# Designing a nanobody against cyanophycinase

The target was cyanophycinase from the Microgenomates group.

Target sequence: MNADIIIGESSGAMIVGEFRPTYQNNKTIVTKGLGILKDTIIEAHYTQRDNHQALRDEMKMSGVEYGIGIDNNTGIIIDTKTYPKKYDVVGSGLVELIKKS

Starting nanobody, numbered sequentially rather than by an antibody scheme: QVQLQESGGGLVQAGGSLRLSCAASGHTFSILHYGWFRQAPGKEREFVGAITVRAGITSYADSVKDRFTISRDNAKNTVYLEMNNLKPEDTAVYYCAAAGLITTEPEREEYYNYWGQGTQVTVSS

Co-folded model of the target and the binder:
Amino acid sequence: MNADIIIGESSGAMIVGEFRPTYQNNKTIVTKGLGILKDTIIEAHYTQRDNHQALRDEMKMSGVEYGIGIDNNTGIIIDTKTYPKKYDVVGSGLVELIKKS
Amino acid sequence: QVQLQESGGGLVQAGGSLRLSCAASGHTFSILHYGWFRQAPGKEREFVGAITVRAGITSYADSVKDRFTISRDNAKNTVYLEMNNLKPEDTAVYYCAAAGLITTEPEREEYYNYWGQGTQVTVSS
Repeated sequence: MNADIIIGESSGAMIVGEFRPTYQNNKTIVTKGLGILKDTIIEAHYTQRDNHQALRDEMKMSGVEYGIGIDNNTGIIIDTKTYPKKYDVVGSGLVELIKKS
Repeated sequence: QVQLQESGGGLVQAGGSLRLSCAASGHTFSILHYGWFRQAPGKEREFVGAITVRAGITSYADSVKDRFTISRDNAKNTVYLEMNNLKPEDTAVYYCAAAGLITTEPEREEYYNYWGQGTQVTVSS
């Protein structure tokens, strides 16, 4: 609740959302995350594994409003009071924030 | 630490309708997916349908599609199976199941952590 700054990097960031994806038998499974970012699911290896559609599918499965794709070697810095309007990106890759369509 | 209790089973004539309920208690906040399964005498247990808790996404076995409807009431931690146009082949013990995950393969029993004791549905001709 009172966390002002949250830092998540690559696959380590996936547990920060309300839900998180995982794989079993080459199928996506969605489980609970830590819930630090409400209404959010986070996917890693975003560009490197072309996880763009996977993130959208995970958003549909979980029913969240927001999805975050994070590249390898990339982190997101979030002030929970301004999320999702503002966030910063650190590292070598990209972060994409998607709102449910 | 989740308990599931089915109710609403019984004897019904072919063409009739029946609504099963499954009430969850205990650590219900951990439930993300409910499934319904059934087992007829001498047969393996088979998937009937499933629903995701938050998004309400349903899926059904082909044999019951268009006749059965799954819904949930998250405030009551309860899932329902509305069965219409019942046939003798629907006769089975119906089981409610719950999982702490959401999967695109809800028919796989290994994904479900909690199971009810079952309720008998008998469809007479």

All structures and binding outcomes here were predicted by computer, not measured experimentally.

## The CDR2 and CDR3 loops

The first candidate combined I57→L in CDR2 with Y111→E in CDR3 and was a poorer predicted binder than the start. Neither sequence could be placed reliably on the target, so contacts offered no explanation.

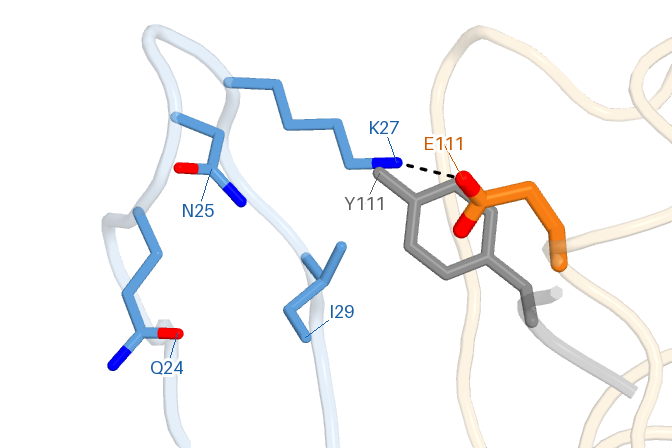
Y111→E near target Q24, N25, K27 and I29, with the old side chain gray, the new one orange and target residues blue. Throughout, dashed lines are the polar contacts of just the one model drawn; a bond that most other predictions lack is treated as absent in the text.

R54→N in CDR2, together with E105→N in CDR3, also gave a poorer predicted binder. Two charged side chains became neutral, but the binding position remained uncertain.

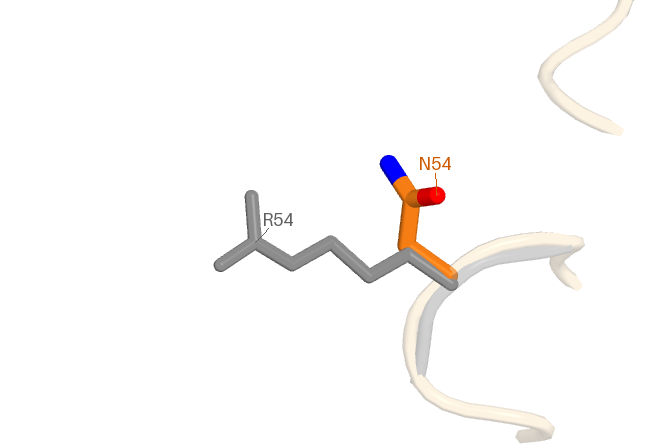
R54→N, with the old binder laid onto the new pose and no target residue close enough to draw.

With R54→K and the CDR3 change I102→V, the nanobody was again a poorer predicted binder. These conservative changes left it without a dependable pose, and the start remained the best design so far.

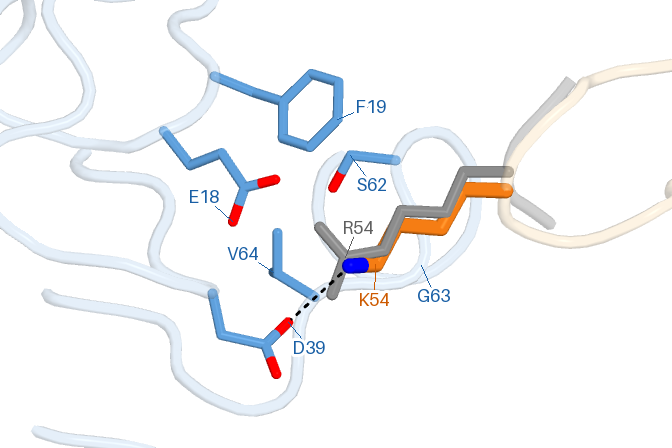
R54→K with target E18, F19, D39, S62, G63 and V64.

## CDR1 and the neighboring loops

F29→D in CDR1 produced a better predicted binder and was carried forward. The nanobody now had a credible pose, in which its D29 made a backbone hydrogen bond to target K32. A small acidic residue may have suited the surroundings of this lysine better than a large hydrophobic ring, although no salt bridge was seen.

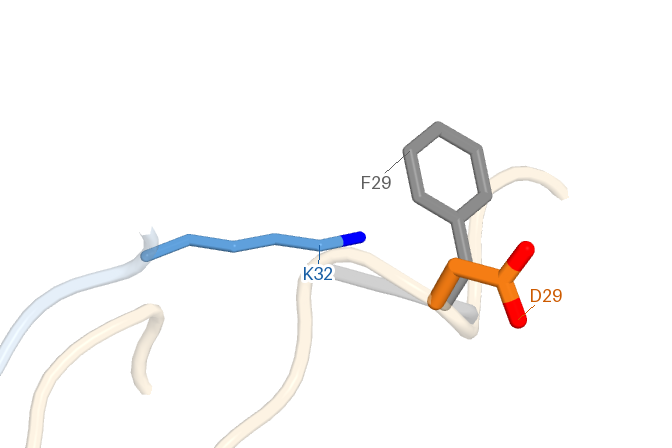
F29→D beside target K32.

D29→Y made a far poorer predicted binder than the best design so far. The pose that included the bond to target K32 was no longer reliable. Tyrosine thus resembled the original phenylalanine, suggesting that an aromatic ring fitted badly here.

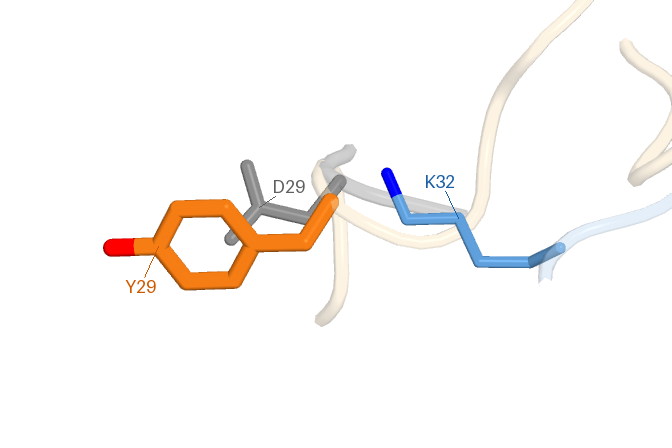
D29→Y beside target K32.

Pairing L32→N in CDR1 with G100→D in CDR3 yielded a far poorer predicted binder, with no settled pose. The binder's L32 had rested against target F19 and T31, while its G100 had only grazed T31. Losing a hydrophobic contact or placing a charge nearby could each have been responsible.

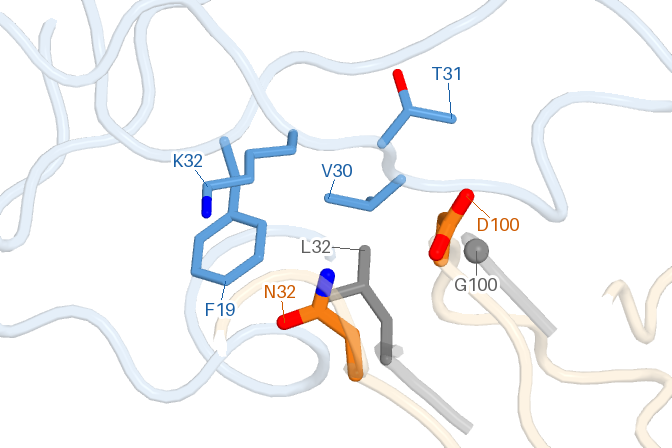
L32→N and G100→D with target F19, V30, T31 and K32.

The candidate carrying D29→E and Y111→T was likewise a far poorer predicted binder and could not be placed with confidence. Glutamate kept the charge but lengthened the side chain at the position bonded to target K32. Threonine removed the ring that had lain against target I29. The two effects could not be separated.

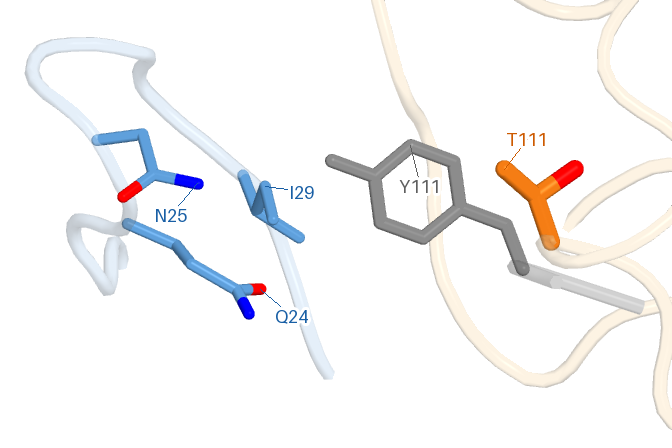
Y111→T with target Q24, N25 and I29.

## CDR2 and CDR3 along the target's helix and strands

R54→K with T104→R in CDR3 gave a better predicted binder, which became the best design so far. The binder's K54 kept the arginine's salt bridges to target E18 and D39 and its contact with G63, and it also reached F19. Its R104 lay against target M61, as the threonine had, and added a salt bridge to target D57 in the helix. Binder I102 also gained contact with target S62.

Long, positively charged side chains plausibly suited this mixture of acidic and nonpolar residues. Neither change was tested alone, however, and R54→K had earlier been part of a poorer predicted binder.

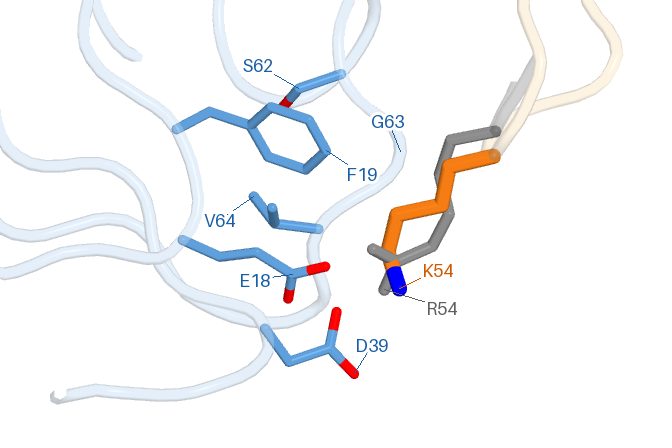
R54→K with target E18, F19, D39, S62, G63 and V64.

Changing CDR3 by I102→Y and T103→S resulted in a far poorer predicted binder whose placement was uncertain. The binder's I102 had formed a backbone-to-backbone hydrogen bond with target V30 while nestling against V30, M61 and S62. Its T103 had only brushed target I29 and M61. Tyrosine may have been too large for the space between strand and helix, though the serine could also have contributed.

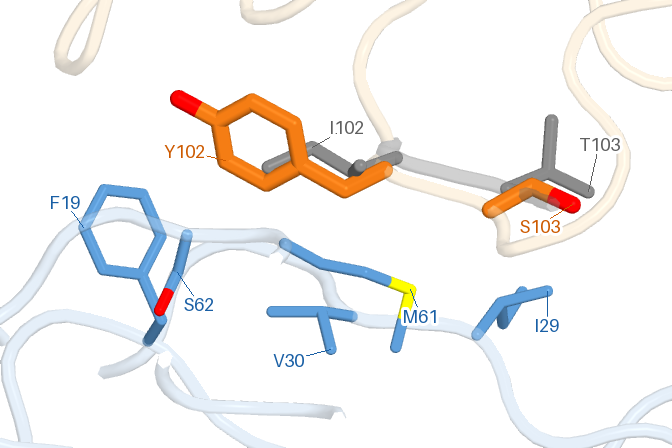
I102→Y and T103→S with target F19, I29, V30, M61 and S62.

A far poorer predicted binder also came from L32→S with T103→W, and again no trustworthy pose emerged. Serine was probably too small and polar to replace the leucine against target F19, T31 and K32. Tryptophan, meanwhile, added considerable bulk next to binder I102. Either could have disturbed the fit.

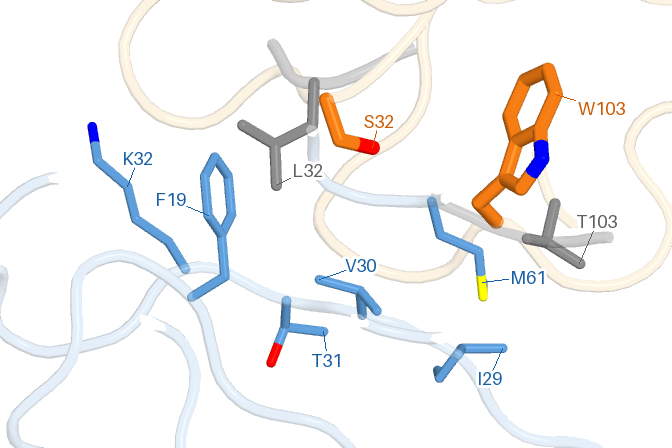
L32→S and T103→W, laid onto the earlier design's pose, with target F19, I29, V30, T31, K32 and M61.

G100→F with I102→V made an about equally good predicted binder, and the pair was not kept. Phenylalanine, like glycine, only skimmed target T31. Valine preserved the backbone bond to target V30 and the contact with M61, but no longer pressed against V30 or S62. Elsewhere, binder Y111 gained a hydrogen bond to target N25. Small losses and gains may have cancelled, and position 100 evidently had room for more than glycine.

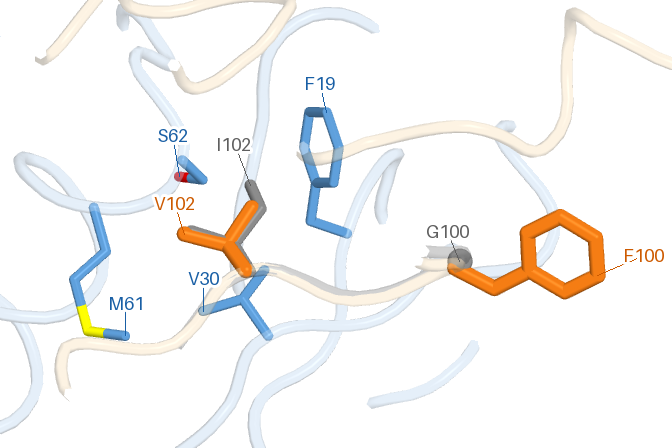
I102→V and G100→F with target F19, V30, M61 and S62.

On its own, A55→D in CDR2 gave a far poorer predicted binder without a reliable pose. The alanine had made light contact with target K60, M61, S62 and G63, where the helix ended. Aspartate may have crowded this spot or been repelled by the backbone oxygens exposed at a helix end, despite the nearby lysine.

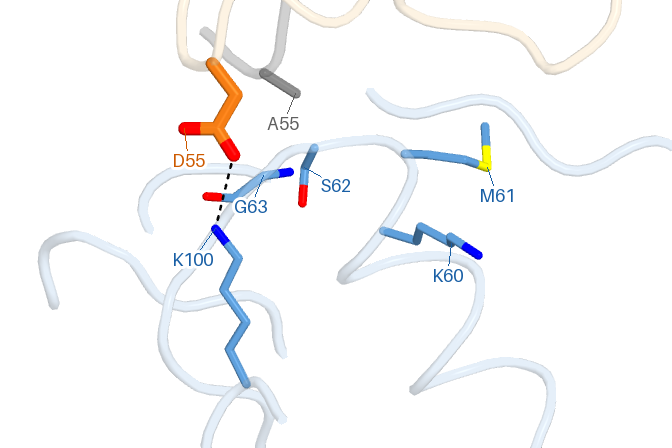
A55→D with target K60, M61, S62, G63 and K100.

The single change Y111→Q also left a far poorer predicted binder with no clear placement. In the best design so far, the tyrosine had only brushed target Q24, N25 and I29, so its contacts did not explain so large a loss. The ring may have helped support the shape of CDR3.

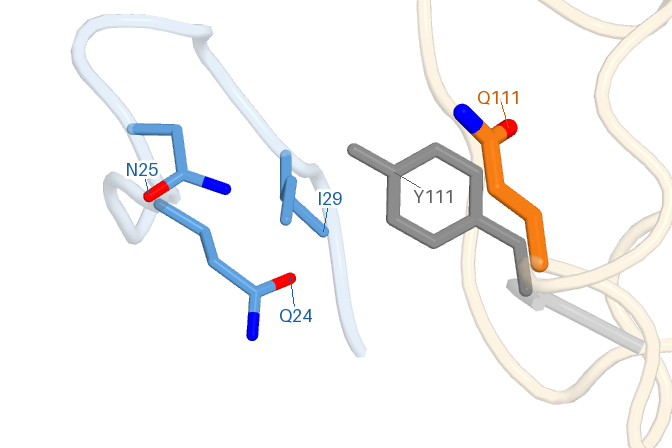
Y111→Q with target Q24, N25 and I29.

With T103→P, the candidate was a far poorer predicted binder, and its pose became doubtful. The threonine's contacts with target I29 and M61 had been marginal. Proline restricts the backbone, however, and might have distorted the loop where neighboring I102 bonded to target V30.

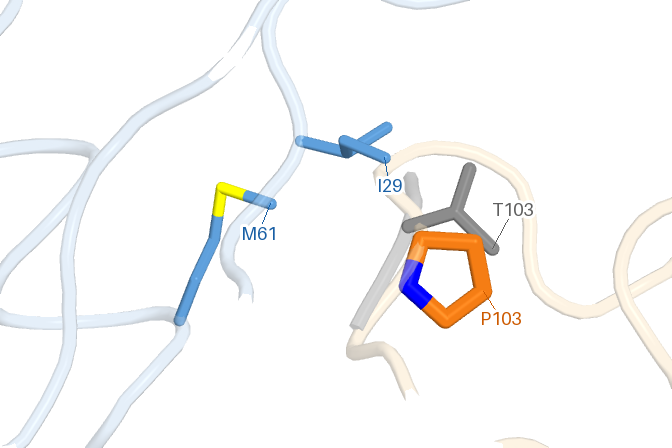
T103→P with target I29 and M61.

H33→Q in CDR1 and T52→M in CDR2 together produced a far better predicted binder, and both were carried forward. Neither histidine nor glutamine at position 33 made lasting contact with the target. At position 52, threonine had scarcely reached target M61, whereas methionine settled against it. Binder K54 gained contact with target S62, and R104 lost its salt bridge to target D57.

The longer, flexible hydrophobic side chain offered the most direct explanation, but an indirect contribution from Q33 could not be excluded. The salt bridge to target D57 was evidently dispensable in this design.

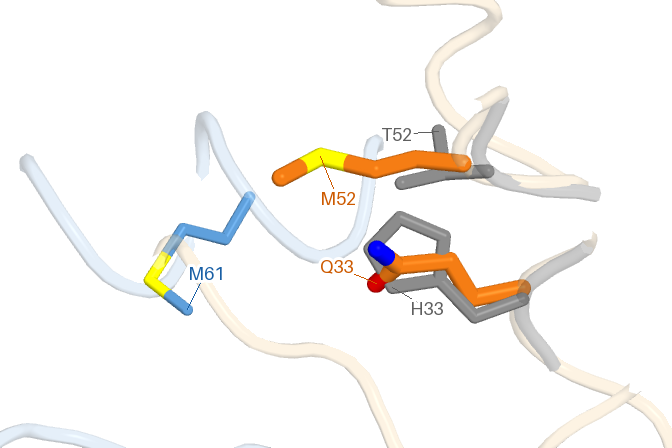
T52→M and H33→Q with target M61.

## CDR1 beside target K32

Combining D29→N with L32→W gave a far poorer predicted binder that could not be positioned reliably. Asparagine removed the charge at the position bonded to target K32, while tryptophan greatly enlarged the side chain facing target F19, T31 and K32. Crowding was a plausible cause, but neither change was isolated.

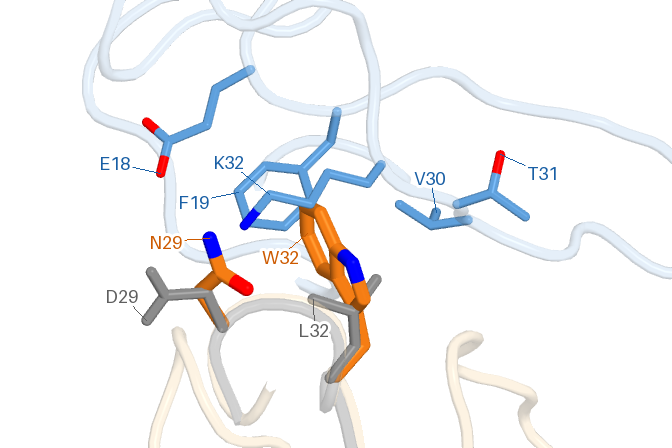
L32→W and D29→N, laid onto the earlier design's pose, with target E18, F19, V30, T31 and K32.

D29→L was a poorer predicted binder than the best design so far and was not kept. The backbone hydrogen bond to target K32 survived, so that bond did not require aspartate and could not explain the difference. Aspartate's polarity or charge may have suited the site better, with leucine tolerated more readily than an aromatic ring.

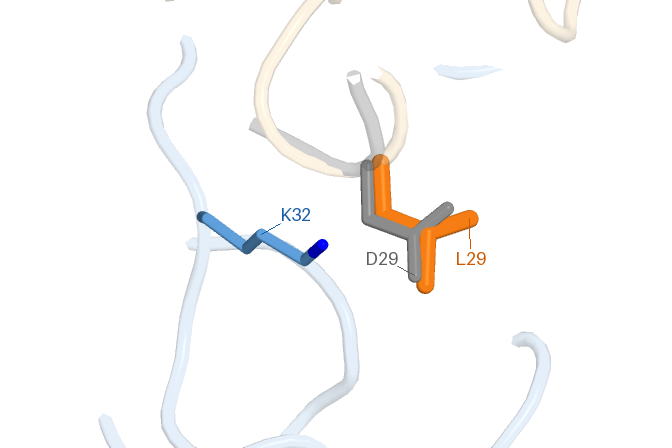
D29→L beside target K32.

## What this target wants from a binder

The best design overall carried F29→D, H33→Q, T52→M, R54→K and T104→R. It was a far better predicted binder than the start, although its modelled interface was only moderately confident.

Final sequence: QVQLQESGGGLVQAGGSLRLSCAASGHTDSILQYGWFRQAPGKEREFVGAIMVKAGITSYADSVKDRFTISRDNAKNTVYLEMNNLKPEDTAVYYCAAAGLITREPEREEYYNYWGQGTQVTVSS

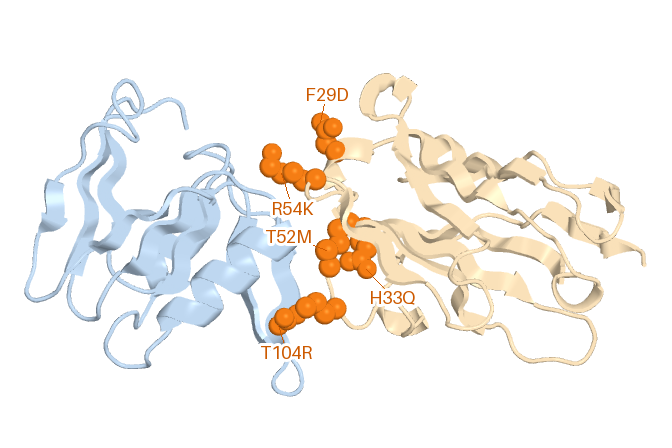
The final complex, with the target pale blue, the binder pale orange and side chains that differ from the start shown as orange spheres.

The predictions favored hydrophobic cover for target M61, supplied by binder M52, I102 and the long side chain of R104. Position 102 suited a compact aliphatic residue whose backbone could bond to target V30. In CDR1, they favored aspartate at 29 beside target K32, and leucine at 32 against target F19, T31 and K32.

In CDR2, they favored a positive residue at 54, where the final lysine formed a salt bridge with target D39 and lay against F19, S62, G63 and V64. Alanine was preferred to aspartate at 55. Binder L101 and Y111 covered target I29, while binder I57 and E105 rested against target K60 and K27, respectively.

The clearest changes to avoid, according to the predictions, were aromatic residues at binder position 29, aspartate at 55, proline at 103 and glutamine in place of Y111. Polar or much larger replacements for L32, and tyrosine at 102, also looked unfavorable, but these were tested only alongside other changes.